# Side-chain changes in a minibinder against a methyltransferase domain-containing protein

The target was a methyltransferase domain-containing protein.

Target sequence: MSEQRNFPDWQELYRTTPAERLPWYHAGLDPDLAQALERLQVARGRALDLGTGPATQAFALAERGFDVTGTDLSHAAVEQAAAQAAQRGAAVRFVQDDILDSRLDGRFDVVFDRGCFHVLPPDRRGDYVRALRRLVAPGGFFFLKCFSAMEPWTEGPYRFTPEEIREIFGAEFELLSSEETVYQGTLNPLPRALFSVLRPR

Starting binder sequence: MSEEERRRERNRERNRSRLRQFAFSMMDAAEEEAGRDGVTEDDLMDLVEGAYEVMNFFFPEIDPPEEGEELKREYLDEFLRERR

The predicted pose of the binder on its target:
């Protein structure tokens, strides 16, 4: 049935919920990303925050000295993030964009997806990987945080094993690591997550 | 009860707890912004509905569909009791 998965009204949610109360809110840079950037010695460059939402990761990357673009399918999310950037005096660019039919024309040294990929229809994953391959610069990295198959549910957002990540991305990206972690946020217990580091082949 | 059934029940309990946490957080935020008198019970129920939609999408084994309406009302009633 077409209603096996009911998508939330993201536009209304962002309008009615302060950012700090969202289930996936994390004030600073995702700790797994911070650690990975340190290990890979990536301290600057152009960064893309895919599905930026309340833009916490985009702002955190900008505070670390990256030249940051944040994108989201929701026009309201982009407008709110841009207004917040102006208030902060933050030099972060926000663009409304559908990653499945992306019109971005830059190449990025860092691309971070925290929670966007795992809600995409499986039959559109090929489109996602192709778009992503255009956006990650030669010598750049793609970082993915999604739900882990260690969470036991069988419906809703997609959950992944490291092998599935390898299979989905492997034609275009080398999987450098994929490790169990938790999805930082406001709800206890925190969900199990995978944090994956990939680079273009 | 099988081990699989026990695991499902533990998962349902975790997901209900997440729903309660989120729903209460949304209702708290609304009252912080508008004051207690600025938020109606219908407003609060709308927030519980929104929280349920989000959590049921991300953590779908909260309840059978027919029991979800009662759960939403129970959390609203619990919220109202706790703030008194």
């Amino acid at each position: 049935m077409s209603e096996q998965r009911n998508f939330p009204d993201w536009q209304e949610l962002y309008r009615t919920t302060p950012a700090e109360r969202l289930p996936w809110y994390h004030a600073g840079l995702d700790p797994d990303l911070a650690q990975a950037l340190e290990r890979l010695q990536v301290a600057r460059g152009r960064a893309l925050d895919l599905g930026t939402g309340p833009a916490t990761q985009a702002f955190a990357l900008a505070e670390r000295g990256f030249d940051v673009t944040g994108t989201d399918l929701s026009h309201a999310a982009v407008e709110q993030a841009a207004a917040q950037a102006a208030q902060r005096g933050a030099a972060v660019r926000f663009v409304q964009d559908d990653i499945l039919d992306s019109r971005l024309d830059g190449r990025f040294d860092v691309v971070f997806d925290r929670g966007c990929f795992h809600v995409l229809p499986p039959d559109r994953r090929g489109d996602y990987v192709r778009a992503l391959r255009r956006l990650v610069a030669p010598g750049g990295f793609f970082f993915l945080k999604c739900f882990s198959a260690m969470e036991p549910w069988t419906e809703g957002p997609y959950r992944f094993t490291p092998e599935e990540i390898r299979e989905i991305f492997g034609a275009e990206f080398e999987l450098l690591s994929s490790e169990e972690t938790v999805y930082q946020g406001t709800l206890n217990p925190l969900p199990r997550a995978l944090f994956s580091v990939l680079r273009p082949r | 009860m099988s081990e699989e059934e026990r695991r499902r029940e533990r998962n349902r309990e975790r997901n209900r707890s997440r729903l309660r946490q989120f729903a209460f957080s949304m209702m708290d935020a609304a009252e912080e912004e508008a004051g207690r008198d600025g938020v109606t019970e219908d407003d609060l129920m709308d927030l519980v509905e929104g929280a349920y939609e989000v959590m049921n999408f991300f953590f779908p084994e909260i309840d059978p569909p027919e029991e979800g309406e009662e759960l939403k009302r129970e959390y609203l009633d619990e919220f109202l009791r706790e703030r008194r």

All structures and binding outcomes here were predicted computationally, and none was measured.

## 1. M26V/E33R

Here M26V/E33R raised predicted binding, and this design became the parent. On the binder's first helix, M26 had only grazed target L13, T16 and T17, whereas the compact valine settled against T17. Binder R33 brushed target T16 and P18, where the glutamate had made no lasting contact. Either change could have been responsible.

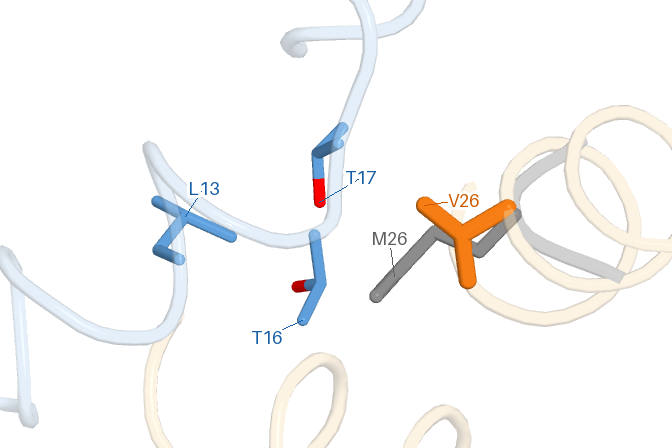
M26V beside target L13, T16 and T17, with the old side chain gray, the new one orange and target residues blue. Here and below, any dashes link polar atoms that lie close in one sampled model; some don't hold up in repeat predictions, and the text doesn't count them.

## 2. R18I/F22I

The R18I/F22I form was predicted to perform far worse than the parent and could not be placed reliably on the target. Binder R18 had formed a salt bridge with target E151, lain against L187 and hydrogen-bonded to the P189 backbone, while binder F22 had covered target P23. Isoleucine probably lacked the reach for either role.

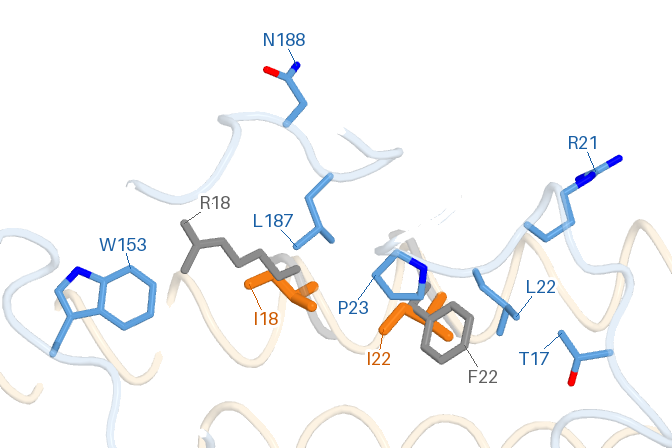
R18I/F22I with target P23, L187 and surrounding residues.

## 3. Q21D/A29V

Q21D/A29V was strongly unfavorable for predicted binding, leaving no dependable model of the complex. Binder Q21 had hydrogen-bonded to the target N188 backbone, and binder A29 had nestled against target P18 and R21. Aspartate may have been too short, or valine too bulky.

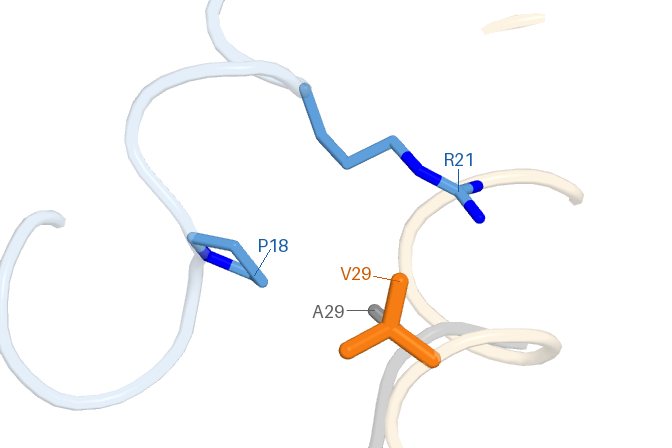
A29V beside target P18 and R21.

## 4. R18I/S25Y

The computed effect of R18I/S25Y, judged against the parent, was a large reduction in binding, again with no trustworthy placement. Besides removing the arginine that paired with target E151, it put a large ring where binder S25 had hydrogen-bonded to target R21. Lost polar contacts and crowding were both plausible causes.

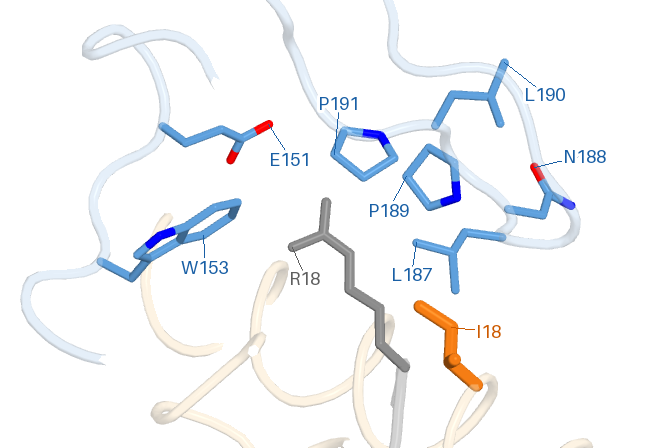
R18I near target E151, W153 and the L187 to P191 loop.

## 5. S17K/V54E

S17K/V54E lowered predicted binding. Binder position 17 only skimmed target N188 with either side chain. On the second helix, V54 had sat among target P8, L13 and W24; the glutamate instead met W10 and P23 and hydrogen-bonded to Y14 and W24. Those bonds may not have repaid the cost of bringing a charge into a largely nonpolar patch.

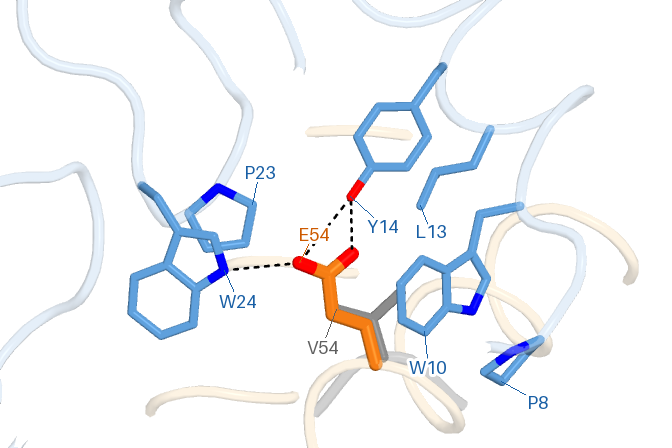
V54E among target P8, W10, L13, Y14, P23 and W24.

## 6. E53A/P65D

The E53A/P65D form performed better than the parent in the predictions, and both changes were kept. Alanine retained the glutamate's contact with target P8, while binder loop position 65 stayed off the interface. Binder F57 gained contact with target Y158, and binder F58 with target H118, so the benefit may have come indirectly, through better seating of these rings.

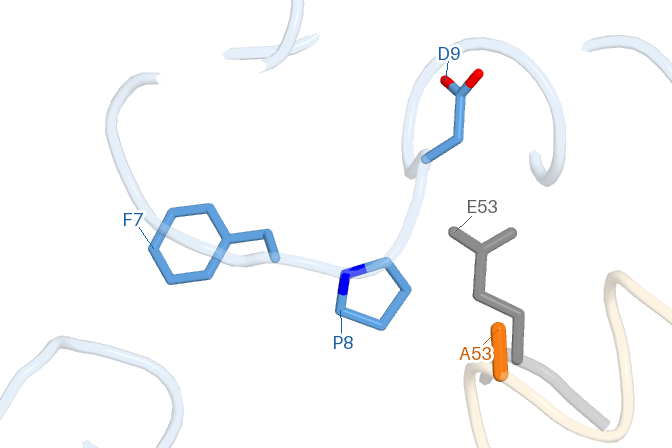
E53A beside target F7, P8 and D9.

## 7. R33L/E61D

R33L/E61D was highly unfavorable for modelled binding, and the binder's position became uncertain. Binder R33 had only brushed target T16 and P18, and binder E61, in a loop, had lightly touched target W153, T154 and E155. Such faint contacts did not explain so large a loss.

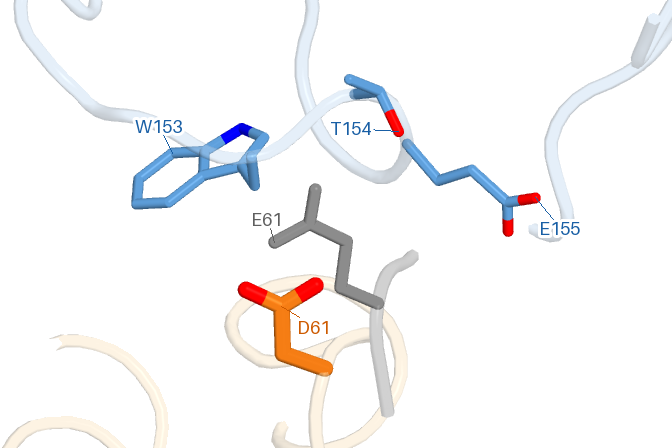
E61D near target W153, T154 and E155.

## 8. N11L/R18Y/V26L

The predicted effect of N11L/R18Y/V26L on binding was an improvement, and all three changes were carried forward. Binder L11 exchanged the asparagine's hydrogen bond to the target W153 backbone for packing against E151 and W153. Binder Y18 gave up the salt bridge to target E151 but kept the L187 contact and P189 backbone bond, and added packing against P189 and P191. Aromatic rings sit well on prolines, which may have helped. Binder L26, like the valine, rested on target T17.

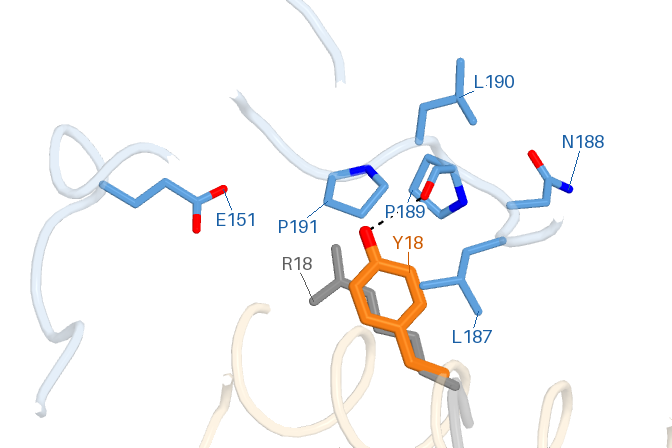
R18Y with target E151 and the L187 to P191 loop.

## 9. E4M/E61Q

Here E4M/E61Q lowered predicted binding. In the new parent, binder E4 lay against target W153, and binder E61 formed a salt bridge with target R159. Neither replacement held a lasting contact. Losing the charge pair was a plausible cause, though it could not be separated from the change at position 4.

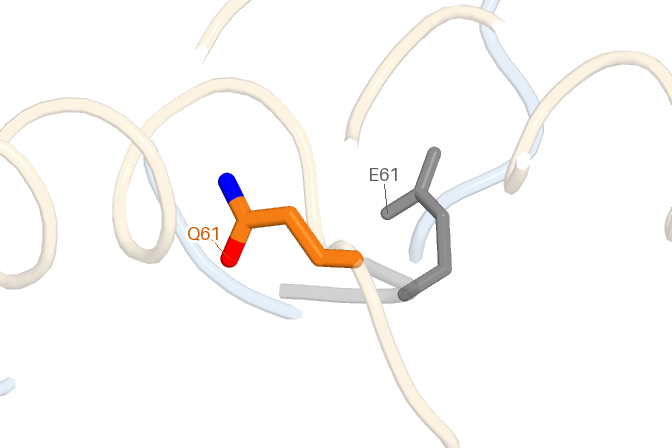
E61Q, with the old binder superimposed on the new pose and no target residue near enough to draw.

## 10. N15G/A53S/F59Y

The N15G/A53S/F59Y form was predicted to bind worse than the parent. Binder Y59 kept the phenylalanine's contact with target R159 but lost F147, and binder R14 lost its salt bridge to target E151. Binder S53 only skimmed target N6 to D9. Position 15 made no steady contact either way, although glycine could have loosened the first helix.

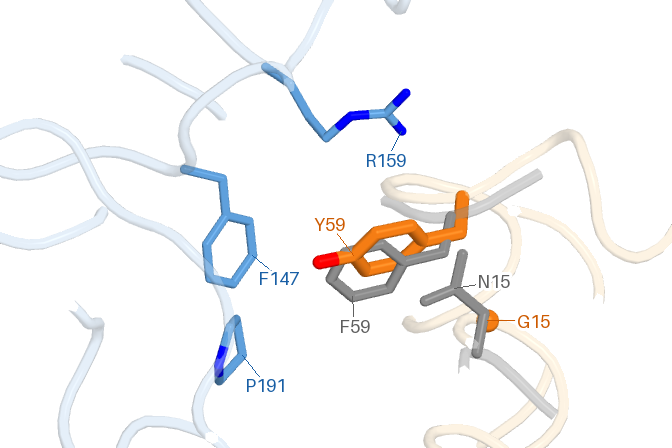
F59Y and N15G with target F147, R159 and P191.

## 11. E4R/Y18R/P64D

E4R/Y18R/P64D was strongly unfavorable for computed binding. Arginine at binder position 18 recovered the salt bridge to target E151 but surrendered the ring's packing against P189 and P191. Binder positions 4 and 8 both lost touch with target W153, while position 64 remained off the interface. The restored charge pair apparently could not offset these losses.

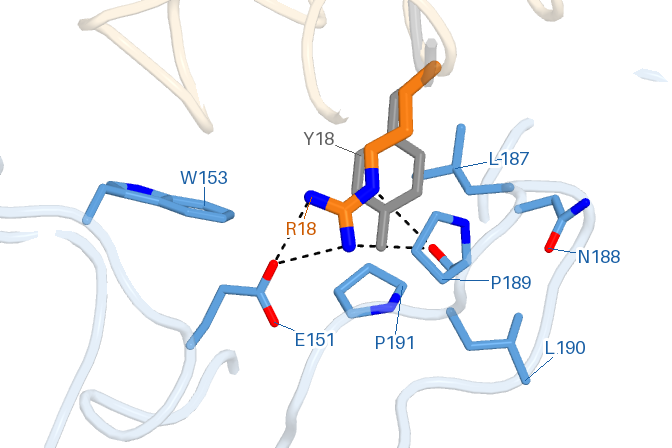
Y18R beside target E151, W153 and the L187 to P191 loop.

## 12. S25G/R33E/G50T

The effect of S25G/R33E/G50T on predicted binding was about neutral, and the parent was retained. Glycine removed the hydrogen bond from binder S25 to target R21, and E33 lost the arginine's faint contacts. Binder T50 newly grazed target L13. Either these contacts mattered little, or their effects cancelled.

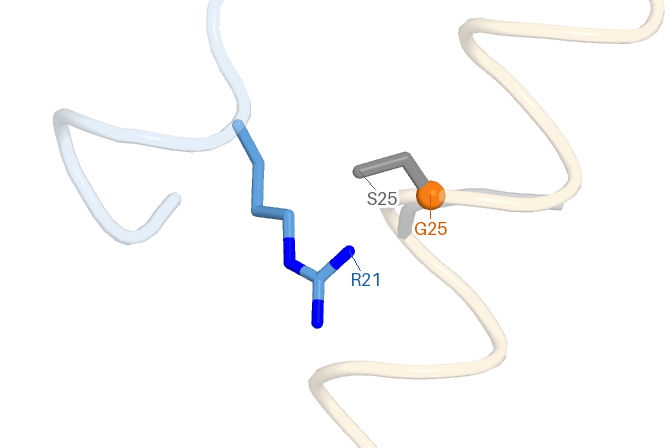
S25G beside target R21.

## 13. Q21T/F57W

Q21T/F57W sharply lowered predicted binding. Threonine lost the glutamine's hydrogen bond and packing with target N188. Binder F57 had fitted among target F7, P8, W10, V119 and Y158; tryptophan left W10 and Y158 for R5 and N6, bonding to the N6 backbone. Neighboring binder F58 also lost target H118 and R159, suggesting that the larger ring disturbed the local fit.

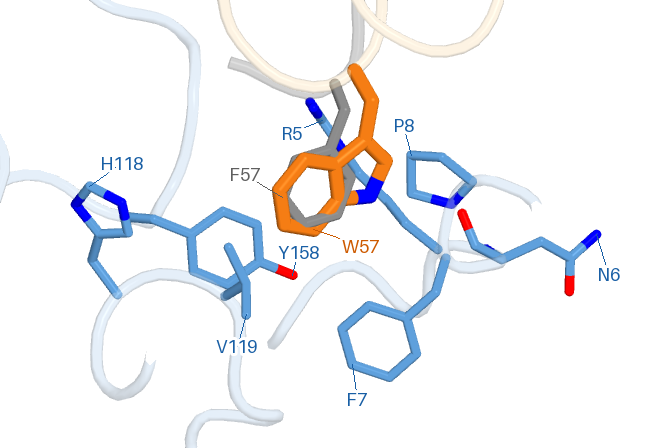
F57W among target R5 to P8, H118, V119 and Y158.

## 14. Q21Y/F22V

The Q21Y/F22V form performed far worse than the parent in the predictions, with no reliable bound arrangement. Binder Q21 had held the target N188 backbone, and binder F22 had leaned on target L13 and P23. Tyrosine may have been too large for the first site, or valine too small for the second.

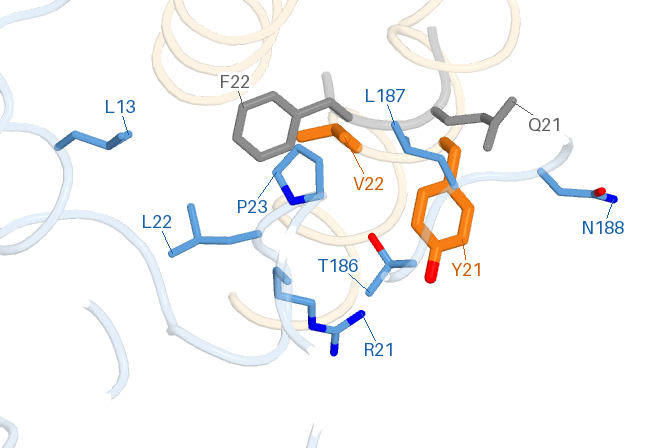
Q21Y/F22V with target L13, R21 to P23 and T186 to N188.

## 15. L11I/F58Q

L11I/F58Q was unfavorable for predicted binding. Binder F58 had occupied a pocket lined by target W10, H118, V119 and F147, whereas glutamine met only W24, probably a poor exchange in such aromatic surroundings. Binder I11 also shifted from the leucine's partners, target E151 and W153, to P152.

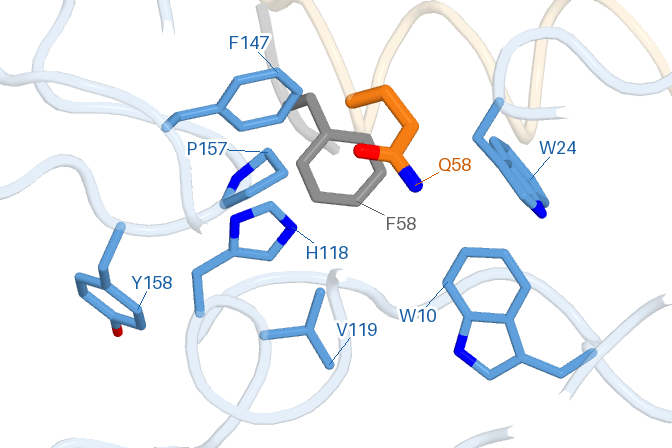
F58Q among target W10, W24, H118, V119 and F147.

## 16. L11D/Y18R

The computed effect of L11D/Y18R was a large reduction in binding. Binder D11 merely grazed target P152, losing the leucine's packing, and its charge may have been unwelcome near target E151. Binder R18 again traded packing against the target prolines for the E151 salt bridge.

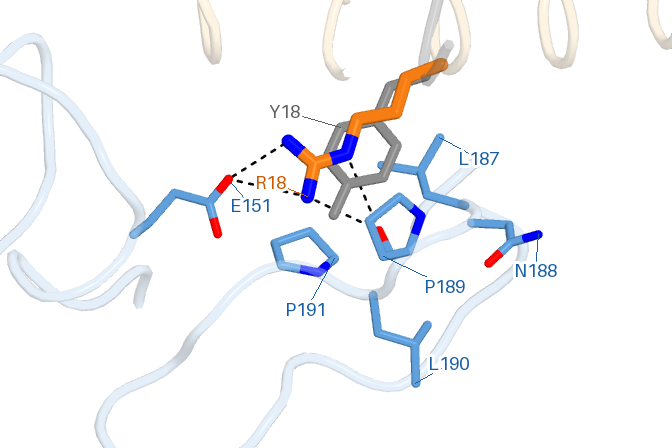
Y18R with target E151, L187, P189 and P191.

## 17. E4D/Y18R

Here E4D/Y18R greatly lowered predicted binding. The shorter binder D4 no longer reached target W153, and binder R18 made the same trade as before. Every design that restored this arginine fared far worse, which pointed to the tyrosine's value, although each also disturbed packing against target W153.

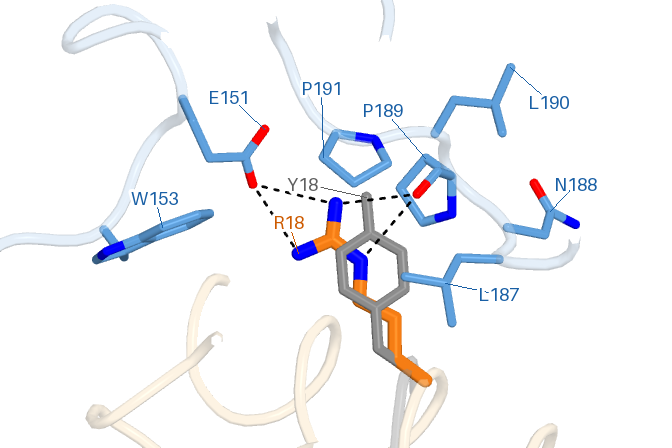
Y18R near target E151, W153, L187, P189 and P191.

## 18. L11R/E32Y

The L11R/E32Y form was predicted to perform on a par with the parent and was not kept. Binder R11 stayed against target W153 and added hydrogen bonds to the P152 and W153 backbones, while binder Y32 lost the glutamate's salt bridge to target R21. Gain and loss may have balanced, or both may have been small.

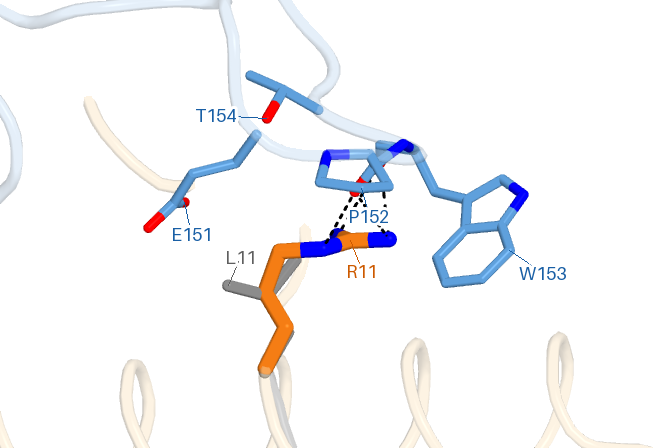
L11R beside target E151, P152, W153 and T154.

## What the target wants from a binder

The best overall was design 8, which carried N11L/R18Y/M26L/E33R/E53A/P65D relative to the start and was predicted to bind far better than it.

Final binder sequence: MSEEERRRERLRERNRSYLRQFAFSLMDAAEERAGRDGVTEDDLMDLVEGAYAVMNFFFPEIDPDEEGEELKREYLDEFLRERR

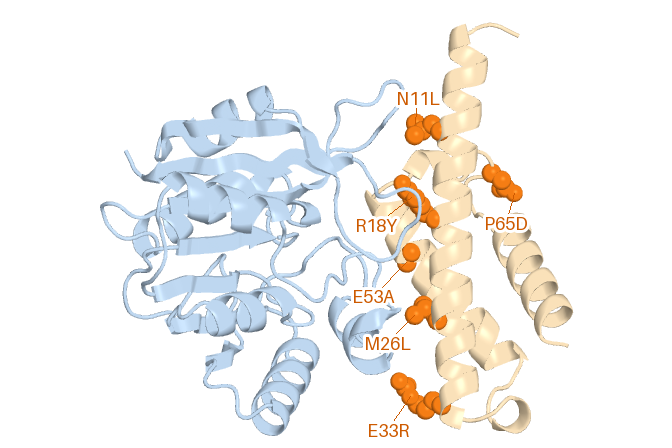
The whole final complex, with the target pale blue, the binder pale orange and side chains that differ from the start as orange spheres.

Because changes always came in groups, the preferences at single positions remained inferences. Along the binder's first helix, the predictions favored tyrosine at 18 against target L187, P189 and P191, glutamine at 21 reaching the target N188 backbone, and phenylalanine at 22 over target L13 and P23. They also favored side chains that reached target W153, with glutamate at binder position 4 and leucine or arginine at 11, along with an aliphatic residue at 26 and a small one at 29.

On the second helix and the following loop, the predictions favored a nonpolar cluster of binder V54, F57, F58 and F59 against target P8, W10, W24, V119 and F147. Alanine at binder position 53 flanked it on one side, and binder E61, paired with target R159, on the other.

The predictions disfavored designs that put charged or polar groups into that cluster, enlarged F57, shrank F22, or replaced Y18 or Q21. The polar contacts from binder S25 and E32 to target R21 appeared more negotiable, since each was lost in a design whose predicted binding held steady.